# Minibinder mutations at the surface of a gamma-glutamylcyclotransferase

Target, gamma-glutamylcyclotransferase from Polycladomyces: MHRLPFFVYGSLRPGNIHYDRLLKGKTVNETPARVRGFLYTHVSLPWPCLVPGDGEVKGELIHIAPDVYDSVMVALDDWEDYDPRDEAGSLYLRKVVTAITADGREEQAWCYFWNGSERELGERVEDGDWSKRYV

Starting binder, 71 residues: MTRDEAVEELLAILDAIRAVVERYAREGSSPVPDAVVDDFEAAFERLRGHLSAEQRRQARLVLRLLKGKSH

Predicted structure:
């Protein structure tokens, strides 16, 4: 069974309340990393929208403890409104990405991408770093 | 009323509700009782097979706002 880490770039990053609620106590490590992509805010809501592209997005690789991996994936899918039985109708999609750690190593990871309309994409987050955004 | 007409009315209500809930989400309040949110979610689950993918995404976004979820 392939148990990839999760790349998180928004409210699930360590130090945020939703990390504490959903991930704290269930991880074996958290490592700074980045992925290729463009990060936007939603046009009218303070939400991060990650889309494919050749930009850079900062976040963390979160390795989940093996004994809770499946339950954590279910909880994260629910939080992101990803339904694996209805991917086309999901708000975010869980996809595999290549994450690059600070030392240049590459790891495969799960990552949640915006699946809504491009018309709902607002301001580009130019440095790809949601930690500088309010809430 | 036909099923198609019921779906069209649901979608019109979703459009009207979305603008209101987006405003309240930006202002940090939730005007809708949990019981109403639960009923709306149950209606979505009952009708989802008759909605397009885009309509299901729209419904999920409205439900997320009604539940007070934030990224």
């Amino acid at each position: 069974m392939h148990r990839l880490p999760f790349f998180v770039y928004g409210s699930l990053r360590p130090g945020n309340i939703h990390y504490d609620r959903l991930l704290k106590g269930k991880t074996v490590n958290e490592t700074p990393a980045r992925v290729r992509g463009f990060l936007y805010t939603h046009v009218s809501l303070p939400w991060p929208c990650l889309v494919p592209g050749d930009g850079e997005v900062k976040g963390e690789l979160i390795h989940i403890a093996p004994d809770v991996y499946d339950s954590v994936m279910v909880a994260l899918d629910d939080w992101e409104d990803y339904d694996p039985r209805d991917e086309a109708g999901s708000l975010y999609l869980r996809k595999v990405v290549t994450a690059i750690t600070a030392d240049g190593r590459e790891e495969q990871a799960w990552c949640y991408f915006w699946n809504g309309s491009e018309r709902e994409l607002g301001e580009r987050v130019e440095d790809g770093d949601w930690s500088k955004r309010y809430v | 009323m036909t099923r198609d007409e019921a779906v069209e009315e649901l979608l019109a209500i979703l459009d009207a509700i979305r603008a209101v809930v987006e405003r309240y989400a930006r202002e940090g309040s939730s005007p809708v009782p949990d019981a109403v949110v639960d009923d709306f979610e149950a209606a979505f689950e009952r009708l989802r097979g008759h909605l397009s993918a885009e309509q299901r995404r729209q419904a999920r976004l409205v439900l997320r706002l009604l539940k007070g979820k934030s990224h």

The target site combines acidic residues (D81, D83, D86, E120) with a hydrophobic patch (L45, W47, L91). The binder meets it mainly through helix 3 and the C-terminal tail. All structures and binding outcomes here are computed, and none has been measured. Each candidate carries mutations in the binder and is compared with the current lead, initially the starting design.

## Helix 3 and the tail

L to P at position 61, with S to T at position 70, is predicted to be unfavorable for binding. P61 still rests on target W47 and L91, and position 70 remains peripheral, but binder R60 loses its salt bridge to target D86. Proline may strain helix 3, although its effect is not isolated.

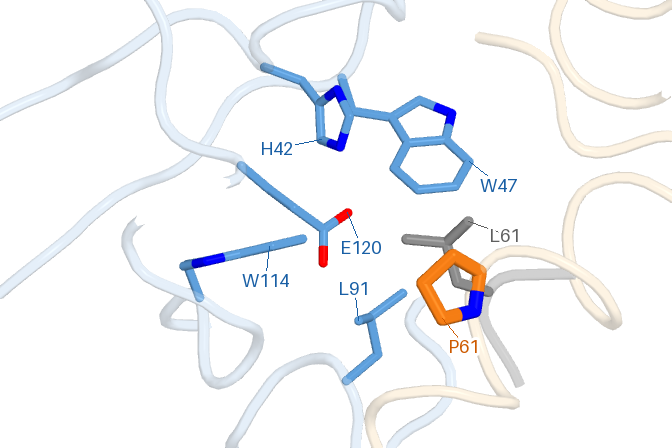
L to P at position 61 near target W47 and L91, with the old side chain gray, the new one orange and target residues blue. These views use one predicted model apiece and draw its polar contacts as dashes; the text follows the consensus of the predictions, so the two can differ.

After H to R at position 71, predicted affinity is about the same. The histidine packs against target W47, P48 and Y92, whereas arginine only grazes the surface, suggesting that this terminal packing contributes little.

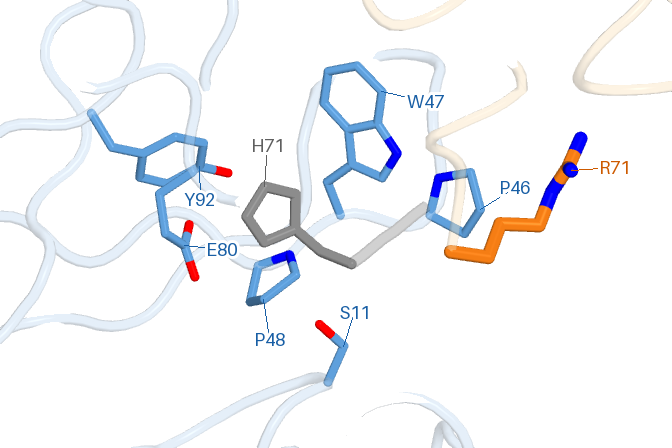
H to R at position 71, with target W47, P48 and Y92.

## Contacts along the helices

With E to I at position 22 and R to H at position 56, modelled binding is down. I22 keeps the contact with target L45 but cannot hydrogen bond to S44. H56 replaces a salt bridge to target D86 with a hydrogen bond, probably a poorer match for a carboxylate.

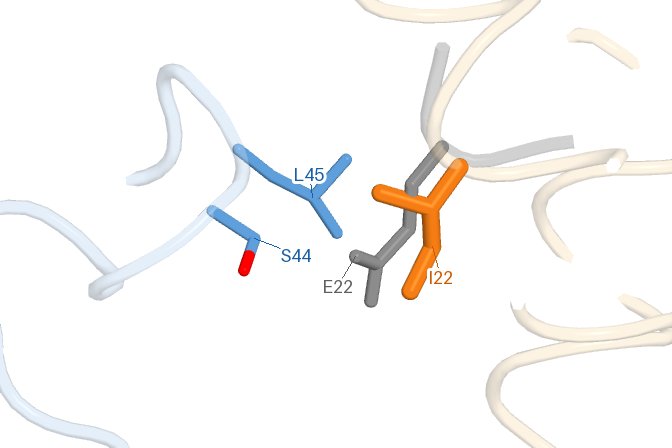
E to I at position 22, with target S44 and L45.

For predicted binding, R to K at positions 18 and 48, R to I at position 60 and L to Q at position 65 are jointly detrimental. Neither lysine retains its arginine's salt bridges, to target E120 and to D83 and D86 respectively. I60 trades its charge pairing for packing on target D81 and L91, and Q65 loses target W47. Lost salt bridges are a plausible cause, but no single mutation can be blamed.

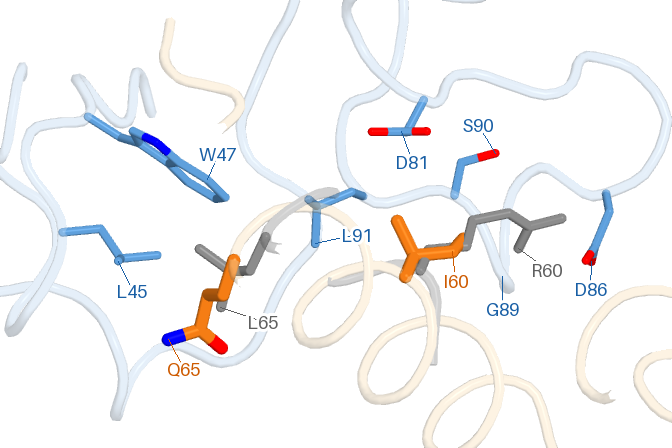
R to I at position 60 and L to Q at position 65, with target L45, W47, D81, D86 and L91.

The next candidate combines E to V at position 22, R to L at position 57, R to E at position 64 and S to M at position 70, and the computed call is strongly unfavorable. No reliable bound structure emerges. In the lead, R57 hydrogen bonds to the target backbone at A88 and N115, and R64 pairs with target D81. Leucine cannot make those side-chain bonds, and glutamate would be expected to repel D81.

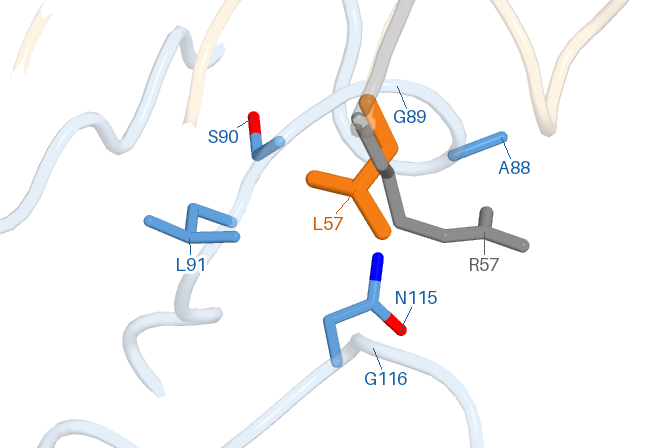
R to L at position 57, laid onto the lead's pose, with target A88, G89, S90 and N115.

After R to H at position 56 alone, predicted affinity is lower. The model cannot place this binder with confidence, so the new contacts are unknown. Histidine is shorter and mostly uncharged, and probably cannot replace the arginine's salt bridge to target D86.

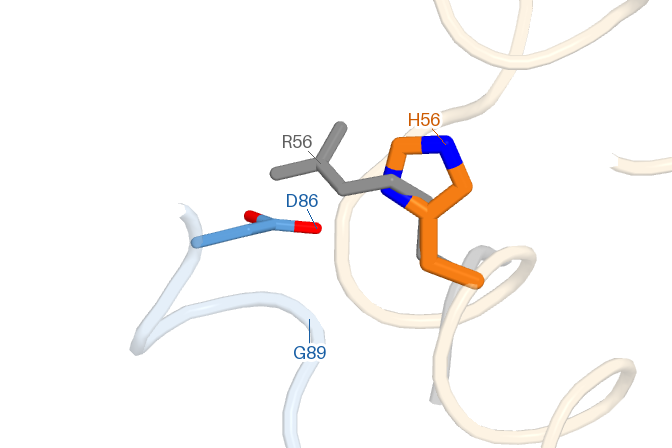
R to H at position 56, with target D86 and G89.

## The hydrophobic patch and its rim

With A to S at position 25 and S to A at position 70, modelled binding is essentially flat. Position 25, in helix 1, loses a glancing contact with target L45, while the A70 backbone gains a hydrogen bond to target H18. The lead is unchanged.

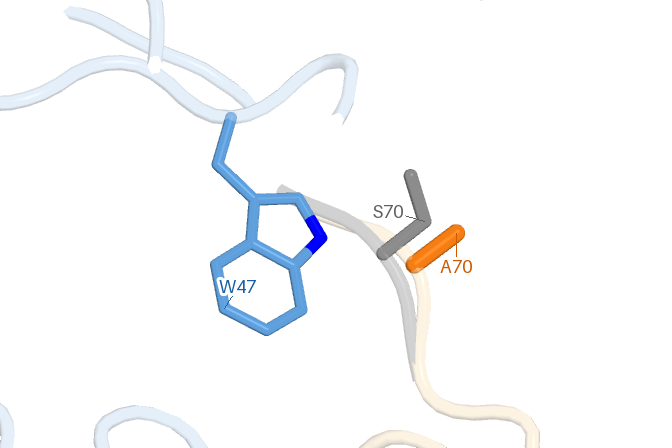
S to A at position 70, with target W47.

For predicted binding, L to A at position 65 with H to Q at position 71 is beneficial, and this candidate becomes the current lead. A65 still packs on target L45 and W47, while Q71 makes only light contacts. Target E120 switches its salt bridge from binder R18 to R57, which also gains packing on target L91. The smaller residue at 65 may let helix 3 settle better, but the two mutations are not separated.

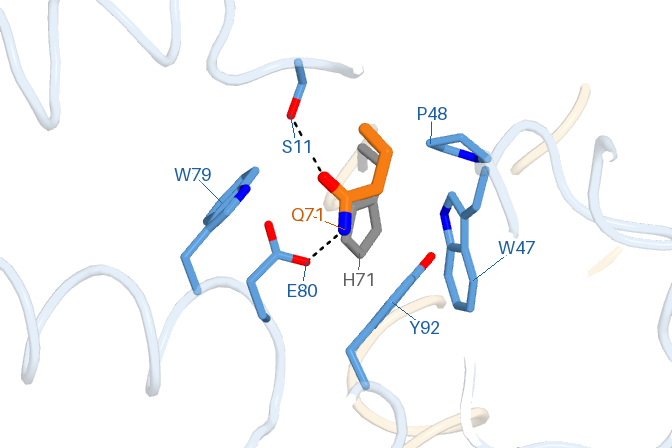
H to Q at position 71, with target W47, P48 and Y92.

## The start of helix 3 and the loop after helix 1

A to L at position 53 is computed to be unfavorable. Both side chains touch target A88, but with leucine, binder R57 loses its packing on target S90 and L91. The added bulk may disturb how this end of the helix sits.

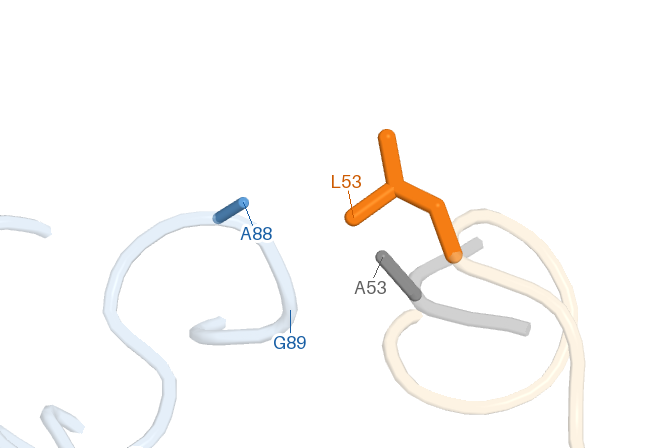
A to L at position 53, with target A88 and G89.

After S to N at position 30, predicted affinity is higher, and the mutation enters the lead. Neither residue at this loop position makes a lasting contact with the target, so the contacts do not explain the gain.

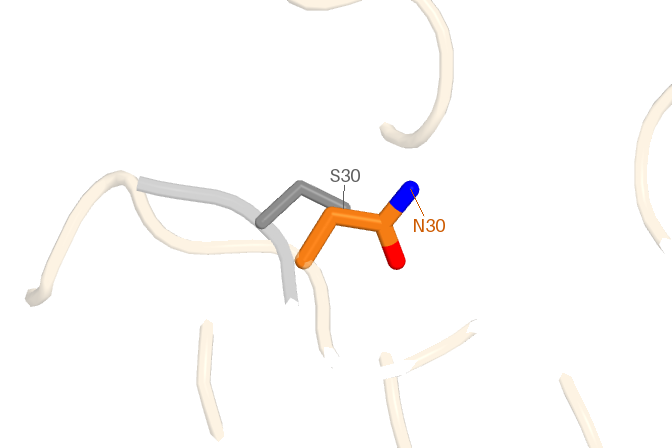
S to N at position 30, with no target residue close enough to draw.

## Around the acidic cluster

With R to F at position 60, modelled binding is down. The arginine forms salt bridges to target D83 and D86 and a hydrogen bond to the G89 backbone. Phenylalanine only packs on target D81, G89 and S90, which suggests that nonpolar bulk cannot replace charge here.

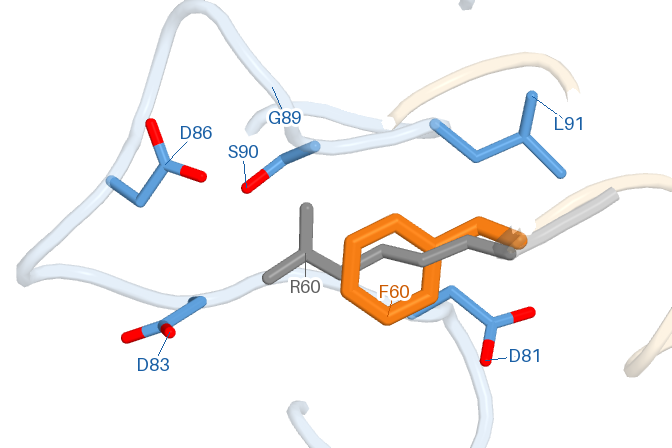
R to F at position 60, with target D81, D83, D86 and G89.

For predicted binding, R to D at position 56 is severely detrimental. The salt bridge to target D86 disappears, D56 finds no stable partner, and the binder shifts, losing contacts with target A88 and G89. Repulsion between like charges probably explains why this costs more than histidine did.

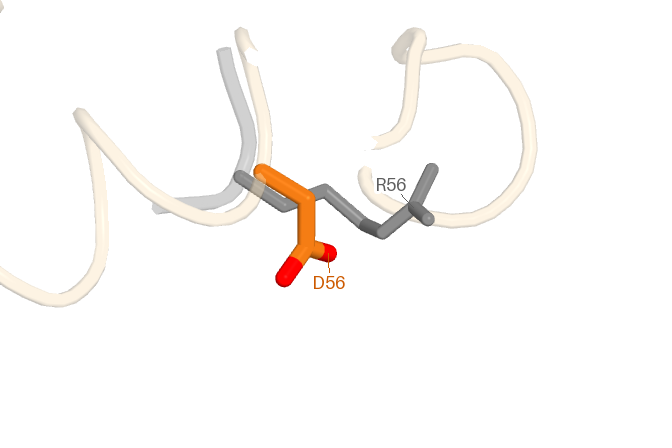
R to D at position 56, with the old binder laid onto the new pose and no target residue close enough to draw.

K to Y at position 69 is predicted to be unfavorable. In the tail, K69 pairs with target D81, hydrogen bonds to the D78 backbone and lies against W79. Tyrosine only brushes target L45 and P46, and binder S70 loses its packing on W47, so the lysine appears to anchor the tail.

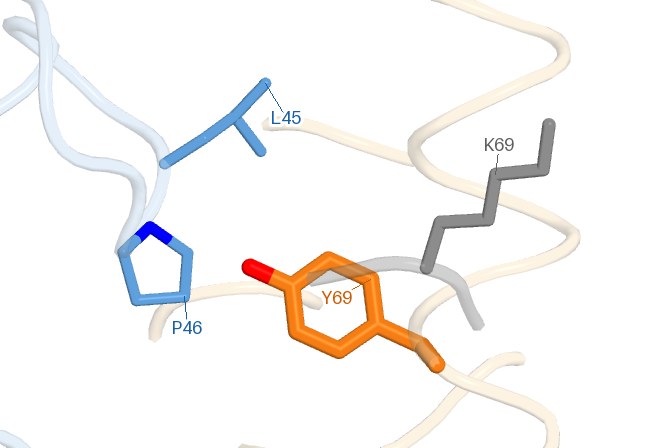
K to Y at position 69, with the old binder laid onto the new pose, near target L45 and P46.

After R to F at position 48 and A to N at position 65, predicted affinity is lower. F48, in helix 2, touches target D86 but gives up the salt bridge to D83. N65 keeps target W47 and loses L45, bringing a polar amide to a hydrophobic surface. Either change could be responsible.

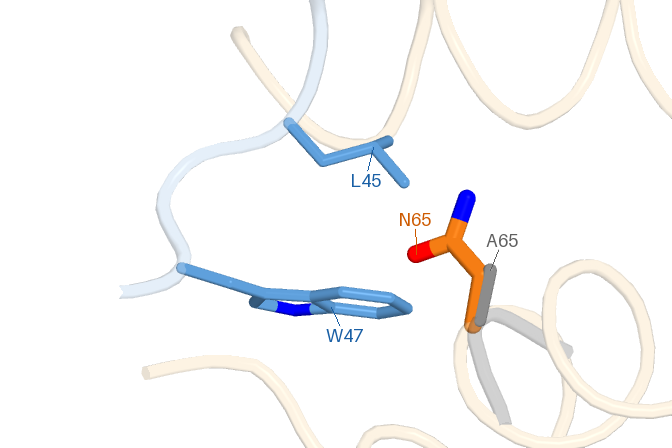
A to N at position 65, with target L45 and W47.

## The edges of the interface

With R to K at position 57 and S to F at position 70, modelled binding is roughly flat, and the lead stays. K57 keeps the hydrogen bond to the target N115 backbone and much of the packing but loses L91 and E120. Binder R18 picks up E120, perhaps compensating. F70 gains a backbone hydrogen bond to target H18 and loses packing on W47.

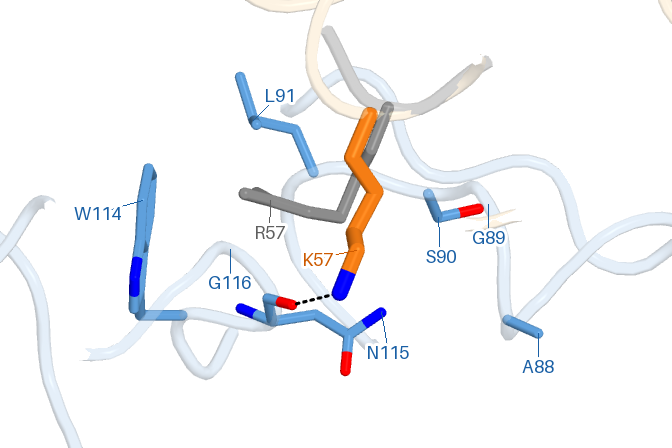
R to K at position 57, with target G89, S90, L91 and N115.

For predicted binding, E to L at position 22, S to V at position 29, D to R at position 38 and S to N at position 70 are together beneficial, and all are kept. L22 packs on target L45, a natural nonpolar partner, where glutamate only skimmed S44. N70 adds a backbone hydrogen bond to target H18 while retaining P46 and W47. Positions 29 and 38 have no persistent target contact before or after, and the gain cannot be assigned to one mutation.

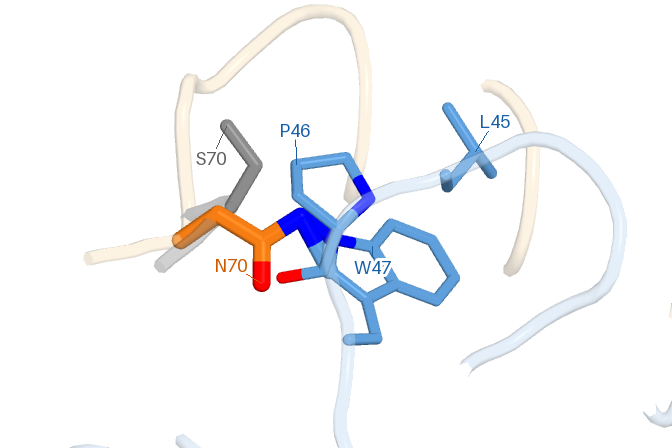
S to N at position 70, with target L45, P46 and W47.

## The whole interface

This last candidate is the best overall, with a confidently modelled interface and far better predicted binding than the starting design. It carries L22, V29, N30, R38, A65, N70 and Q71.

Final sequence: MTRDEAVEELLAILDAIRAVVLRYAREGVNPVPDAVVRDFEAAFERLRGHLSAEQRRQARLVLRALKGKNQ

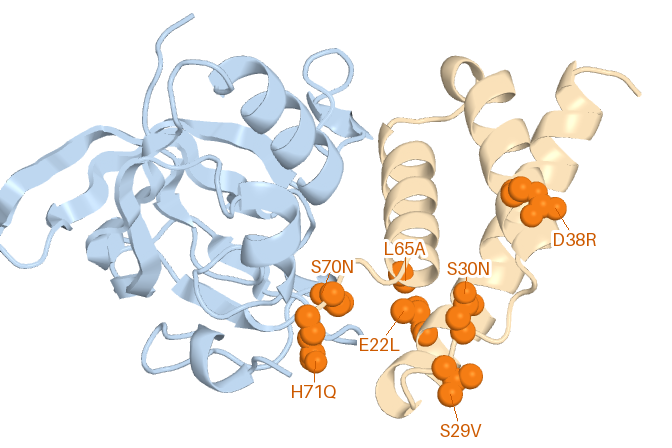
The final complex, with the target pale blue, the binder pale orange and side chains that differ from the start as orange spheres.

The predictions favor positive charge facing the target's acidic cluster. The clearest cases are binder R56 against D86, R60 against D83 and D86, and K69 against D81. Binder R48 and R64 also pair with this cluster, although they are changed only alongside other positions. Position 57 appears to suit a long basic side chain that reaches the target N115 backbone.

At the target's hydrophobic patch, the favored design presents L22, L61 and a small A65, while A53 sits against target A88. Positions 70 and 71 appear more tolerant, and N30 helps without direct contact.

The predictions argue against acid or histidine at 56, aromatic residues at 60 or 69, and leucine's bulk at 53. On weaker evidence from combined mutations, they also disfavor proline at 61 and polar amides at 65.